Side-chain swaps in a minibinder against a Siphonobacter primase C-terminal 2 domain-containing protein

A phenylalanine on a loop stood out at this site, offering a binder both an aromatic ring and a backbone open to hydrogen bonding. It belongs to the target, a primase C-terminal 2 domain-containing protein from Siphonobacter. All structures and binding outcomes described here were computed, not measured.

Target sequence: MKKLLDYAEDIRQNHPQIWKKGGNTQGNDSYDTLKEIVNRGHFEEKDRAFVQTWNAWKARHQNHTNIAGMVASLKWLAVPEVGLRKMKKVITEEVKKEK

Starting 94-residue binder: GLPYKTVEEYDKIEDLENKLIIEIAKKYGLDEDDASIVVGAVVNLRMMEKLYNQPDEALAEEVVKILRDYYDEETVEKLRPVIRDAIRLFKEGQ

Predicted starting complex, target first:
């Protein structure tokens, strides 16, 4: 989780227009909740409803073919290693287009 | 309860998922995106606390339900052997 969070936070801070291409209010709120969990190092009973929502979201959104889906998945920290390599290539190309 | 208590426990489950994606892709000649969808669905049963109180054929049907959002019925039926193997391999790695 931590390495993926570090990458996500870099995109959020340094490429906000890319960050805005994916996800919604729920995705942004999930990102904030996931940051808290990673910083604590553990899940608590108060997180139960979020964990259920998080796992349900992951089940519905396992395919990442475009920038919007990739950024949404990044907000939910729901990116397997095979997907992360592809995501970094796509996001790098989007960053070049902004310049 | 929660399906995991610590970020370390969650990360161990994710490490197994990532390992099995590569293994399944190689074993069945699937691209990594398809292997990720199949293995990810199996891991989701673990995360939804559905994995340990059902026989493997019932678990396979639950994975099929998830995969219907991604594939047509013909493709899902061709993936059933892959689904069964992914369930077995994930349980063995727990």
């Amino acid at each position: 989780m931590k390495k993926l969070l570090d990458y996500a936070e870099d995109i959020r801070q340094n490429h906000p227009q890319i960050w805005k291409k994916g996800g919604n209010t729920q995705g942004n709120d999930s990102y904030d909740t996931l940051k808290e969990i990673v910083n604590r190092g553990h899940f608590e009973e108060k997180d139960r409803a979020f964990v259920q929502t998080w796992n349900a979201w992951k089940a519905r959104h396992q395919n990442h073919t475009n920038i919007a889906g990739m950024v949404a998945s990044l907000k939910w920290l729901a990116v397997p290693e095979v997907g992360l390599r592809k995501m970094k290539k796509v996001i790098t190309e989007e960053v070049k287009k902004e310049k | 309860g929660l399906p995991y208590k610590t970020v370390e426990e969650y990360d161990k489950i994710e490490d197994l998922e990532n390992k099995l994606i590569i293994e399944i892709a190689k074993k069945y000649g699937l691209d990594e995106d398809d292997a990720s969808i199949v293995v990810g669905a199996v891991v989701n049963l673990r995360m939804m606390e559905k994995l340990y109180n059902q026989p493997d054929e019932a678990l396979a049907e639950e994975v099929v339900k998830i995969l219907r959002d991604y594939y047509d019925e013909e493709t899902v039926e061709k993936l059933r052997p892959v689904i069964r193997d992914a369930i077995r391999l994930f349980k063995e790695g727990q």

Each design was built on the best design so far, initially the starting binder. Swapped residues are always the binder's, and the partners they touch are the target's.

The first design swapped Tyr10 to Gly and Ile37 to Val. Tyr10, in helix 1, lay against Met1, Phe43 and Trp54 and hydrogen-bonded to Lys58; Ile37, in helix 2, touched Asn63. The prediction placed the pair far below the starting binder. Gly10 held no contact, Val37 only grazed Gln62, and binder Tyr4 left Val51 and Trp54. Removing the ring probably hollowed out a hydrophobic cluster.

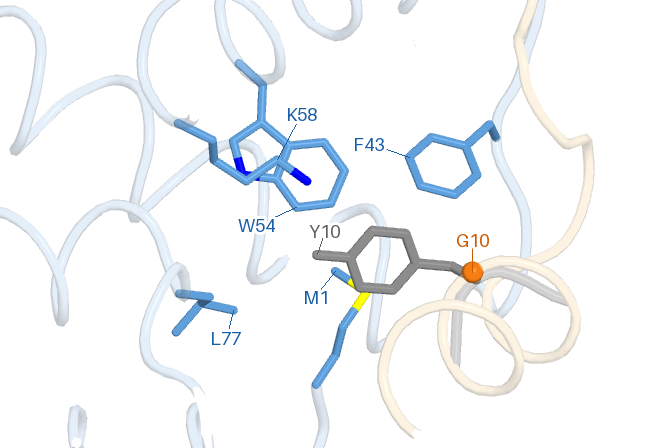
Tyr10 to Gly, with the old side chain gray, the new residue orange, and target Met1, Phe43, Trp54 and Lys58 blue. Each close-up shows one of several predicted models, with close polar atoms joined by dashes; some don't hold up in repeat predictions, and the text doesn't count them.

Ile37 to Phe, beside Asn63, came with Tyr70 to Phe in helix 3, where the tyrosine touched Gln62 and Asn63 and hydrogen-bonded to the target backbone from Ala59 to Gln62. Set against the starting binder, its modelled binding was inferior. Both rings touched Gln62, and Phe70 also Arg60, but the hydrogen bonds vanished with the hydroxyl, a likely cost.

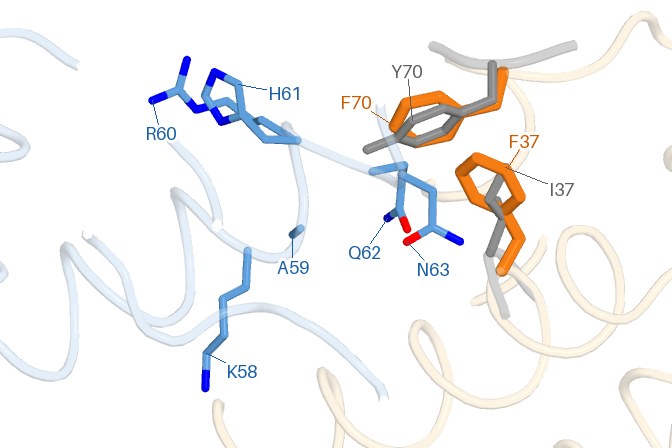
Tyr70 to Phe and Ile37 to Phe, beside target Lys58 through Asn63.

Tyr4 to Lys replaced a ring in the N-terminal loop that rested on Phe43, Val51 and Trp54, while Ala41 to His changed a helix 2 residue grazing Gln62. With these swaps, the binder was predicted to bind far more loosely. No reliable pose emerged, though a charge would plausibly suit that hydrophobic patch poorly.

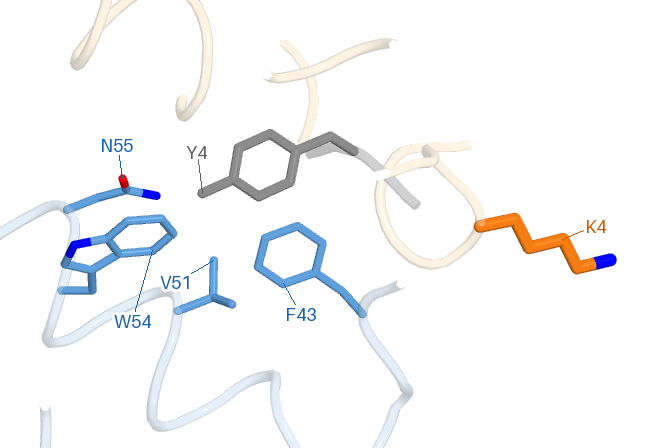
Tyr4 to Lys, laid onto the earlier pose, with target Phe43, Val51 and Trp54.

Gly1 to Tyr and Lys5 to Met altered loop residues whose backbones hydrogen-bonded to Arg48 and Phe43, respectively. Afterwards, the computed affinity was much lower. Both positions still bonded to their partners, and Met5 also leaned on Phe43. However, binder Leu2 lost Glu44 and Arg48, and binder Pro3 moved from Val51 to Glu44 and Glu45, suggesting an unfavorable shift of the loop.

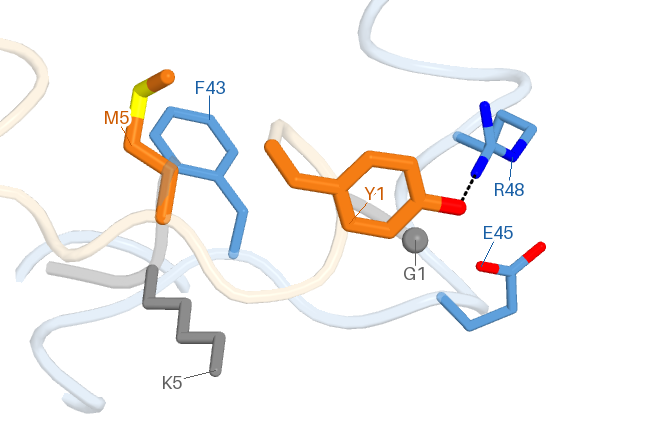
Gly1 to Tyr and Lys5 to Met, the old binder laid onto the new pose, with target Phe43, Glu45 and Arg48.

Helix 2 next received Asp33 to Glu, Gly40 to Tyr and Asn44 to Leu. Asp33 formed a salt bridge with Lys86, Gly40 skimmed Gln62, and Asn44 touched Ala59 and bonded to the Asn55 backbone. Modelling put this design far below the starting binder. The salt bridge survived and both Tyr40 and Leu44 reached Lys58, but the Asn55 bond disappeared, as did binder Tyr70's bond to Ala59. The added bulk may have crowded the target helix.

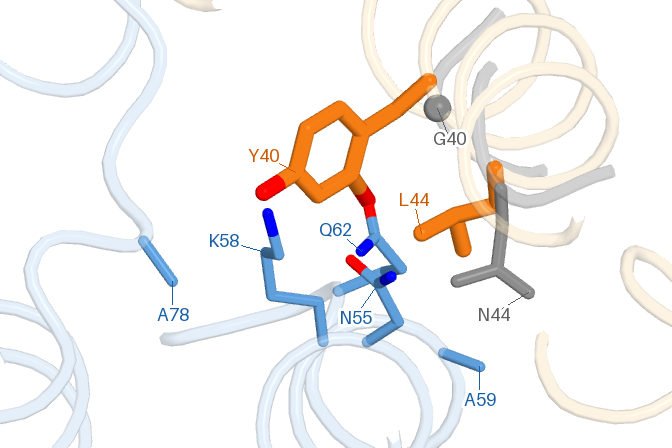
Asn44 to Leu and Gly40 to Tyr, with target Asn55, Lys58, Ala59 and Gln62.

Tyr4 to Ile, on the Phe43, Val51 and Trp54 patch, was paired with Ala41 to His near Gln62. Predicted binding was about that of the starting binder. Ile4 kept only Phe43, and His41 met Ala59. Because the Lys4 design also carried His41, its deficit relative to this one traced to position 4, which apparently preferred a hydrophobic side chain.

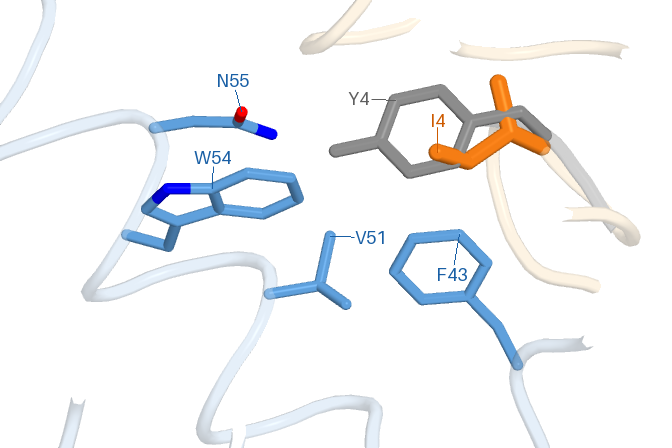
Tyr4 to Ile, with target Phe43, Val51, Trp54 and Asn55.

Tyr4 to Glu, on the same patch, accompanied Ile37 to Gly beside Asn63. The resulting binder was expected to hold the target far more loosely. Glu4 found no stable partner, Gly37 merely brushed Gln62, and the binder's loop lost contacts with Arg48 and Glu44. Charge at position 4 again seemed unsuitable, although glycine could also have destabilized helix 2.

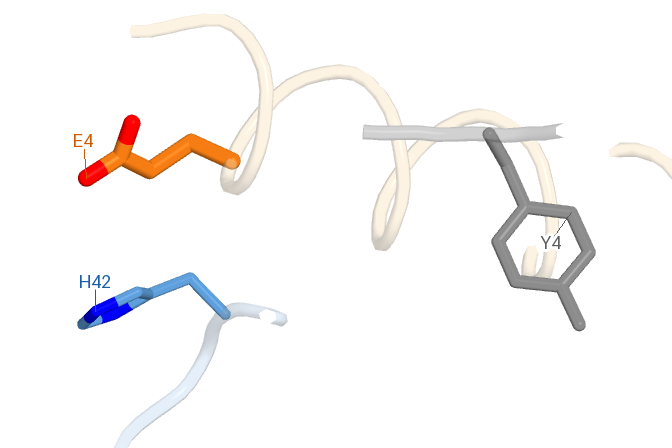
Tyr4 to Glu, the old binder laid onto the new pose, with target His42.

Another design combined Lys5 to Leu, Tyr10 to Met and Ser36 to Tyr. Lys5 paired with the Phe43 backbone, Tyr10 spanned Met1, Phe43, Trp54 and Lys58, and Ser36 in helix 2 skimmed Gln62, Pro80 and Val82. Predicted affinity fell sharply. Leu5 kept the backbone bond and Tyr36 rested on Gln62 and Pro80, but Met10 reached only Met1 and Phe43. Losing Trp54, along with several loop contacts, may have outweighed the gains.

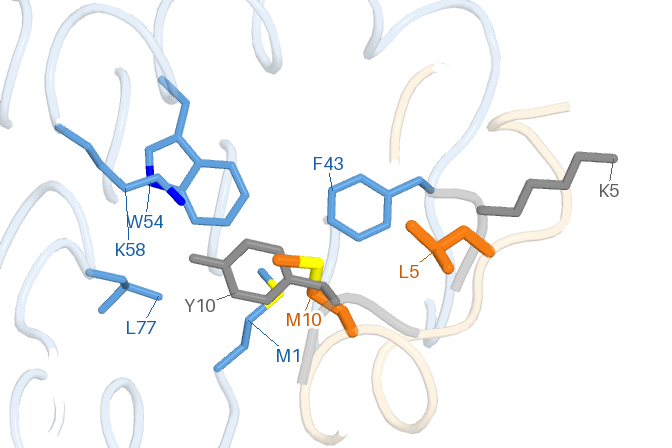
Tyr10 to Met and Lys5 to Leu, with target Met1, Phe43, Trp54 and Lys58.

Tyr10 to Leu, in that same cluster, was joined by Glu17 to Gln and Met47 to Glu. Glu17 in helix 1 had no lasting partner, while Met47 in helix 2 touched Asn55 and bonded to it through its backbone. The calculation placed this design above the starting binder, and all three swaps were carried forward. Leu10 retained Met1, Phe43 and Trp54, and Glu47 added a salt bridge to Lys58, although binder Tyr4 lost Val51 and Trp54. Leucine apparently filled the cluster adequately, but no swap could be credited alone.

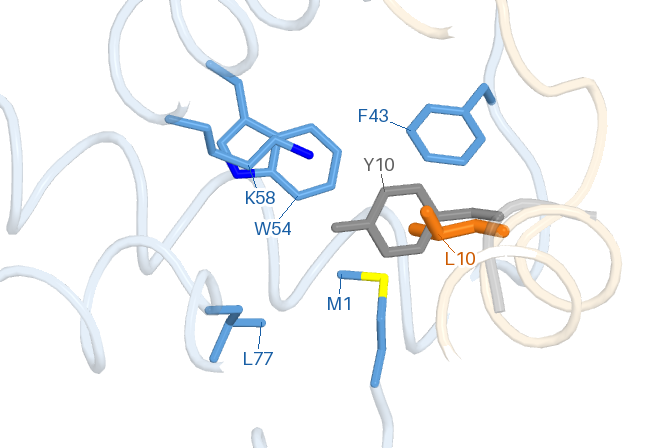
Tyr10 to Leu, with target Met1, Phe43, Trp54 and Lys58.

Glu14 to Ile, Asn44 to Glu and Tyr70 to Gln followed. Glu14 in helix 1 grazed Met1, Asn44 touched Ala59, and Tyr70 held the target backbone from Ala59 to Gln62. Against the best design so far, modelled binding was far inferior. Ile14 settled on Met1 and Glu44 stayed on Ala59, but Gln70 scarcely reached Gln62 and Asn63. Losing the tyrosine's packing and hydrogen bonds probably contributed.

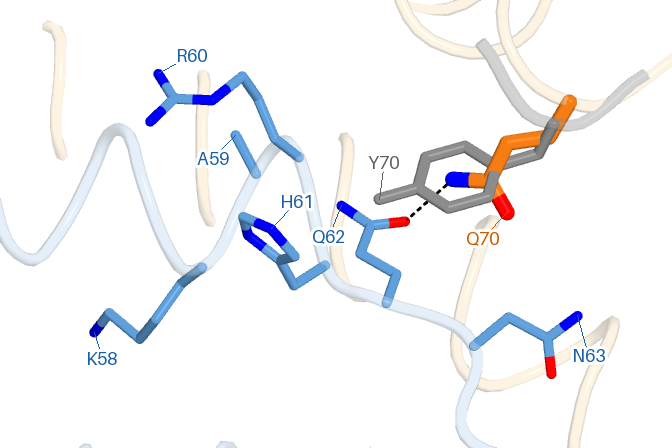
Tyr70 to Gln, beside target Lys58 through Asn63.

Ile37 to Val shortened a residue touching Gln62 and Asn63, and Glu47 to Ala one engaging Asn55 and Lys58. The binder was predicted to bind much as before, and neither swap was kept. Val37 made only glancing contacts, Ala47 still touched Asn55, and binder Tyr4 gained a hydrogen bond to Asn55. The lost salt bridge therefore seemed dispensable.

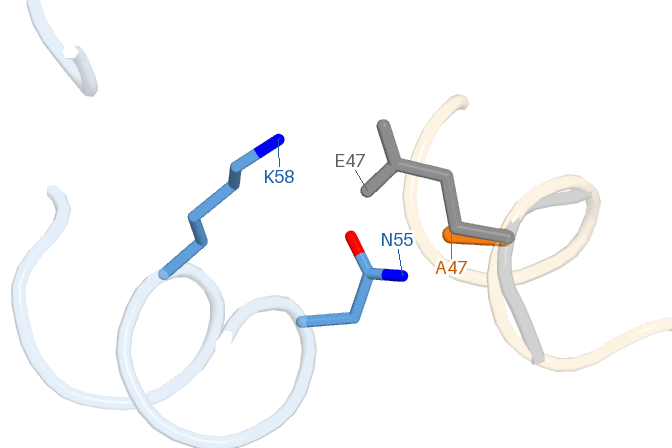
Glu47 to Ala, with target Asn55 and Lys58.

Thr6 to Ser changed a loop residue skimming Gly41, His42 and Phe43, alongside Glu14 to Phe near Met1 and Asn44 to Met on Ala59. The expected affinity was much lower. Ser6 behaved like threonine, Phe14 lay on Met1, and Met44 added Lys58, while binder Ile37 and Glu47 lost packing on Gln62 and Asn55, respectively. A longer residue at position 44 may have displaced its neighbors.

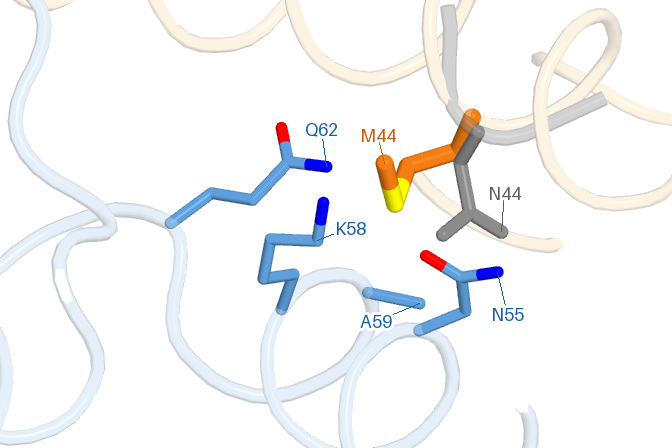
Asn44 to Met, with target Asn55, Lys58, Ala59 and Gln62.

Thr6 to Ser, by target Gly41 to Phe43, was also paired with Asn18 to Asp in helix 1, where the asparagine touched Glu81 and bonded to its backbone. The prediction ranked this below the best design so far. Both positions kept their contacts, but Asp18 brought a negative charge close to Glu81, making repulsion the likely cause.

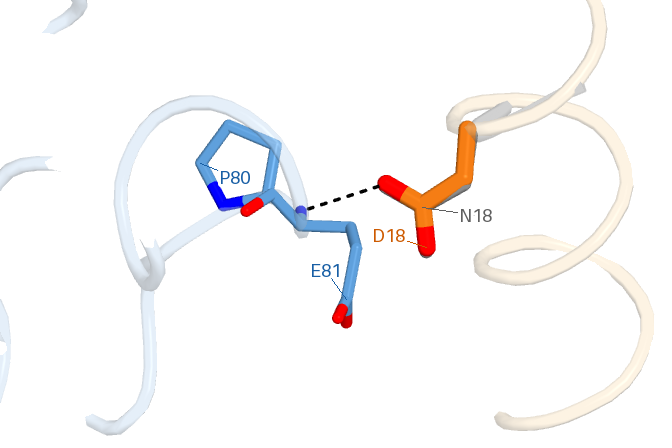
Asn18 to Asp, with target Pro80 and Glu81.

Leu2 to His replaced a loop residue nestled among Phe43, Glu44, Arg48 and Val51, together with Asn44 to Ser on Ala59 and Glu47 to Asn by Asn55 and Lys58. Computed binding proved far inferior to that of the best design so far. The binder could not be placed reliably, so lost hydrophobic packing at position 2 remained only a conjecture.

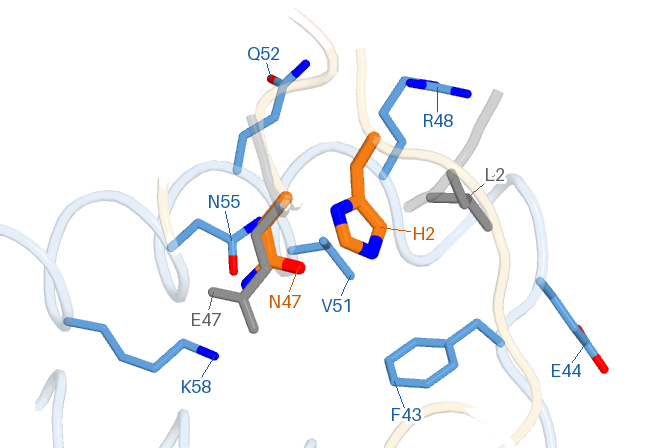
Leu2 to His and Glu47 to Asn, laid onto the earlier pose, with target Phe43, Arg48, Val51, Asn55 and Lys58.

Arg88 to Lys and Lys91 to Ala changed helix 4 residues that had no persistent contact with the target. With them, the binder was predicted to bind far more tightly, and both were carried forward. Neither new residue engaged the target. Binder Tyr4 regained Val51 and Trp54 and bonded to Asn55, while some contacts with Arg48, Asn55 and Gln62 lapsed elsewhere. An indirect effect on the fold was possible, but the contacts did not explain so large a gain.

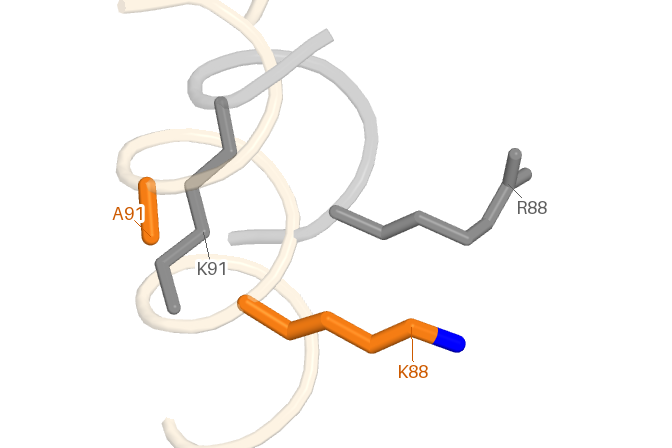
Arg88 to Lys and Lys91 to Ala, with no target residue near enough to draw.

Leu2 to Pro, Pro3 to Leu and Ile66 to Gln came next. Leu2 touched Phe43, Glu44, Arg48 and Val51, Pro3 touched Val51, and Ile66 in helix 3 lay on Ala59 and Arg60. Modelled affinity dropped steeply. No dependable pose was found, so a reshaped loop or lost nonpolar contact could only be suspected.

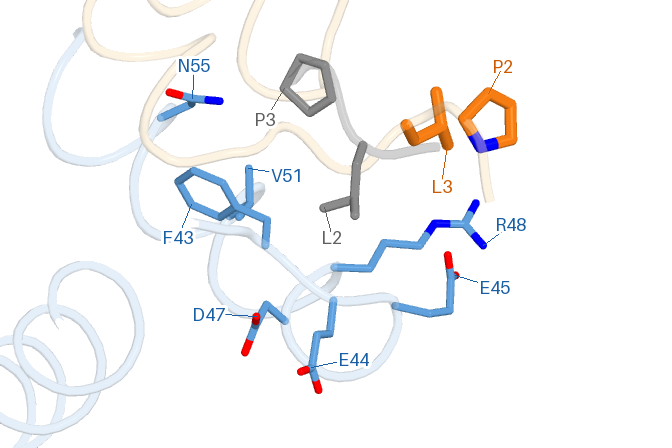
Leu2 to Pro and Pro3 to Leu, laid onto the earlier pose, with target Phe43, Glu44, Arg48 and Val51.

Ser36 to Ala replaced a residue now hydrogen-bonded to Gln62, and Ile37 to Val one touching Asn63. The calculation put this about level with the best design so far, which was retained. Both new residues only brushed the target, suggesting that neither contact mattered much.

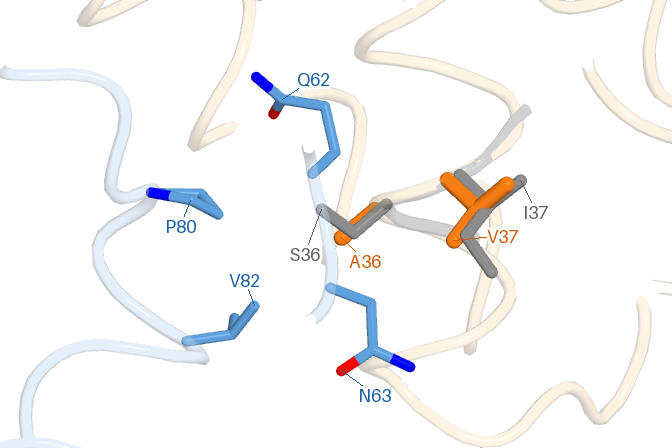
Ser36 to Ala and Ile37 to Val, with target Gln62, Asn63, Pro80 and Val82.

Ser36 to Tyr, at Gln62, was combined with Asn44 to Arg and Glu47 to Thr. Asn44 now touched Asn55, Lys58 and Ala59 and hydrogen-bonded to Lys58, whereas Glu47 only grazed Asn55. Predicted binding was far inferior to that of the best design so far. Tyr36 met Gln62 and Pro80, Thr47 stayed marginal, and Arg44 put a positive charge beside Lys58. Repulsion and crowding were both plausible.

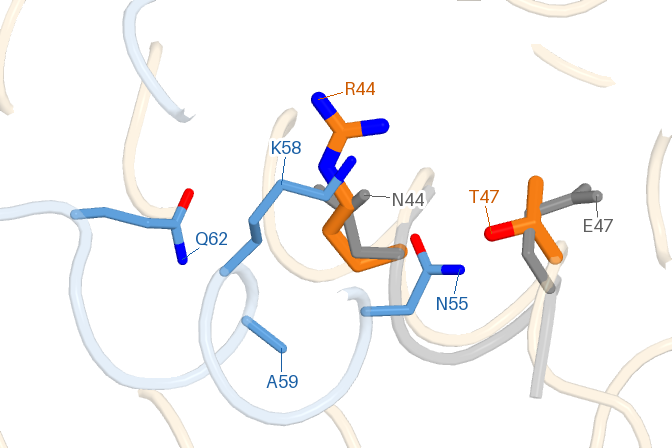
Asn44 to Arg and Glu47 to Thr, with target Asn55, Lys58, Ala59 and Gln62.

The best design overall carried Tyr10 to Leu, Glu17 to Gln, Met47 to Glu, Arg88 to Lys and Lys91 to Ala. It had a confidently modelled interface and was predicted to bind far better than the starting binder.

Final sequence: GLPYKTVEELDKIEDLQNKLIIEIAKKYGLDEDDASIVVGAVVNLREMEKLYNQPDEALAEEVVKILRDYYDEETVEKLRPVIRDAIKLFAEGQ

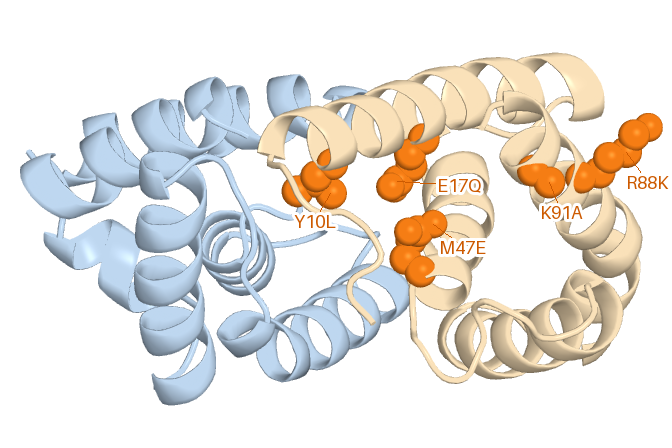
The final complex, with the target pale blue, the binder pale orange and the swapped side chains as orange spheres.

The predictions favored a binder that covered target Met1, Phe43, Val51 and Trp54 with hydrophobic side chains: leucine at position 2, tyrosine or isoleucine at 4, and leucine or tyrosine at 10, with the backbones of positions 5 and 7 bonded to Phe43 and Gly41. They also favored keeping binder Tyr70 with its hydroxyl on the target backbone near Arg60, neutral Asn18 beside Glu81, and compact Asn44 against Lys58 and Ala59. Binder positions 36, 37 and 47 tolerated modest trimming, and helix 4 mattered despite lying outside the interface. Because swaps came in groups, the features to avoid remained inferences: charge at position 4, glycine at 10, an altered N-terminal tip, bulky residues at 36, 40 or 44, and like charges placed against target Lys58 or Glu81.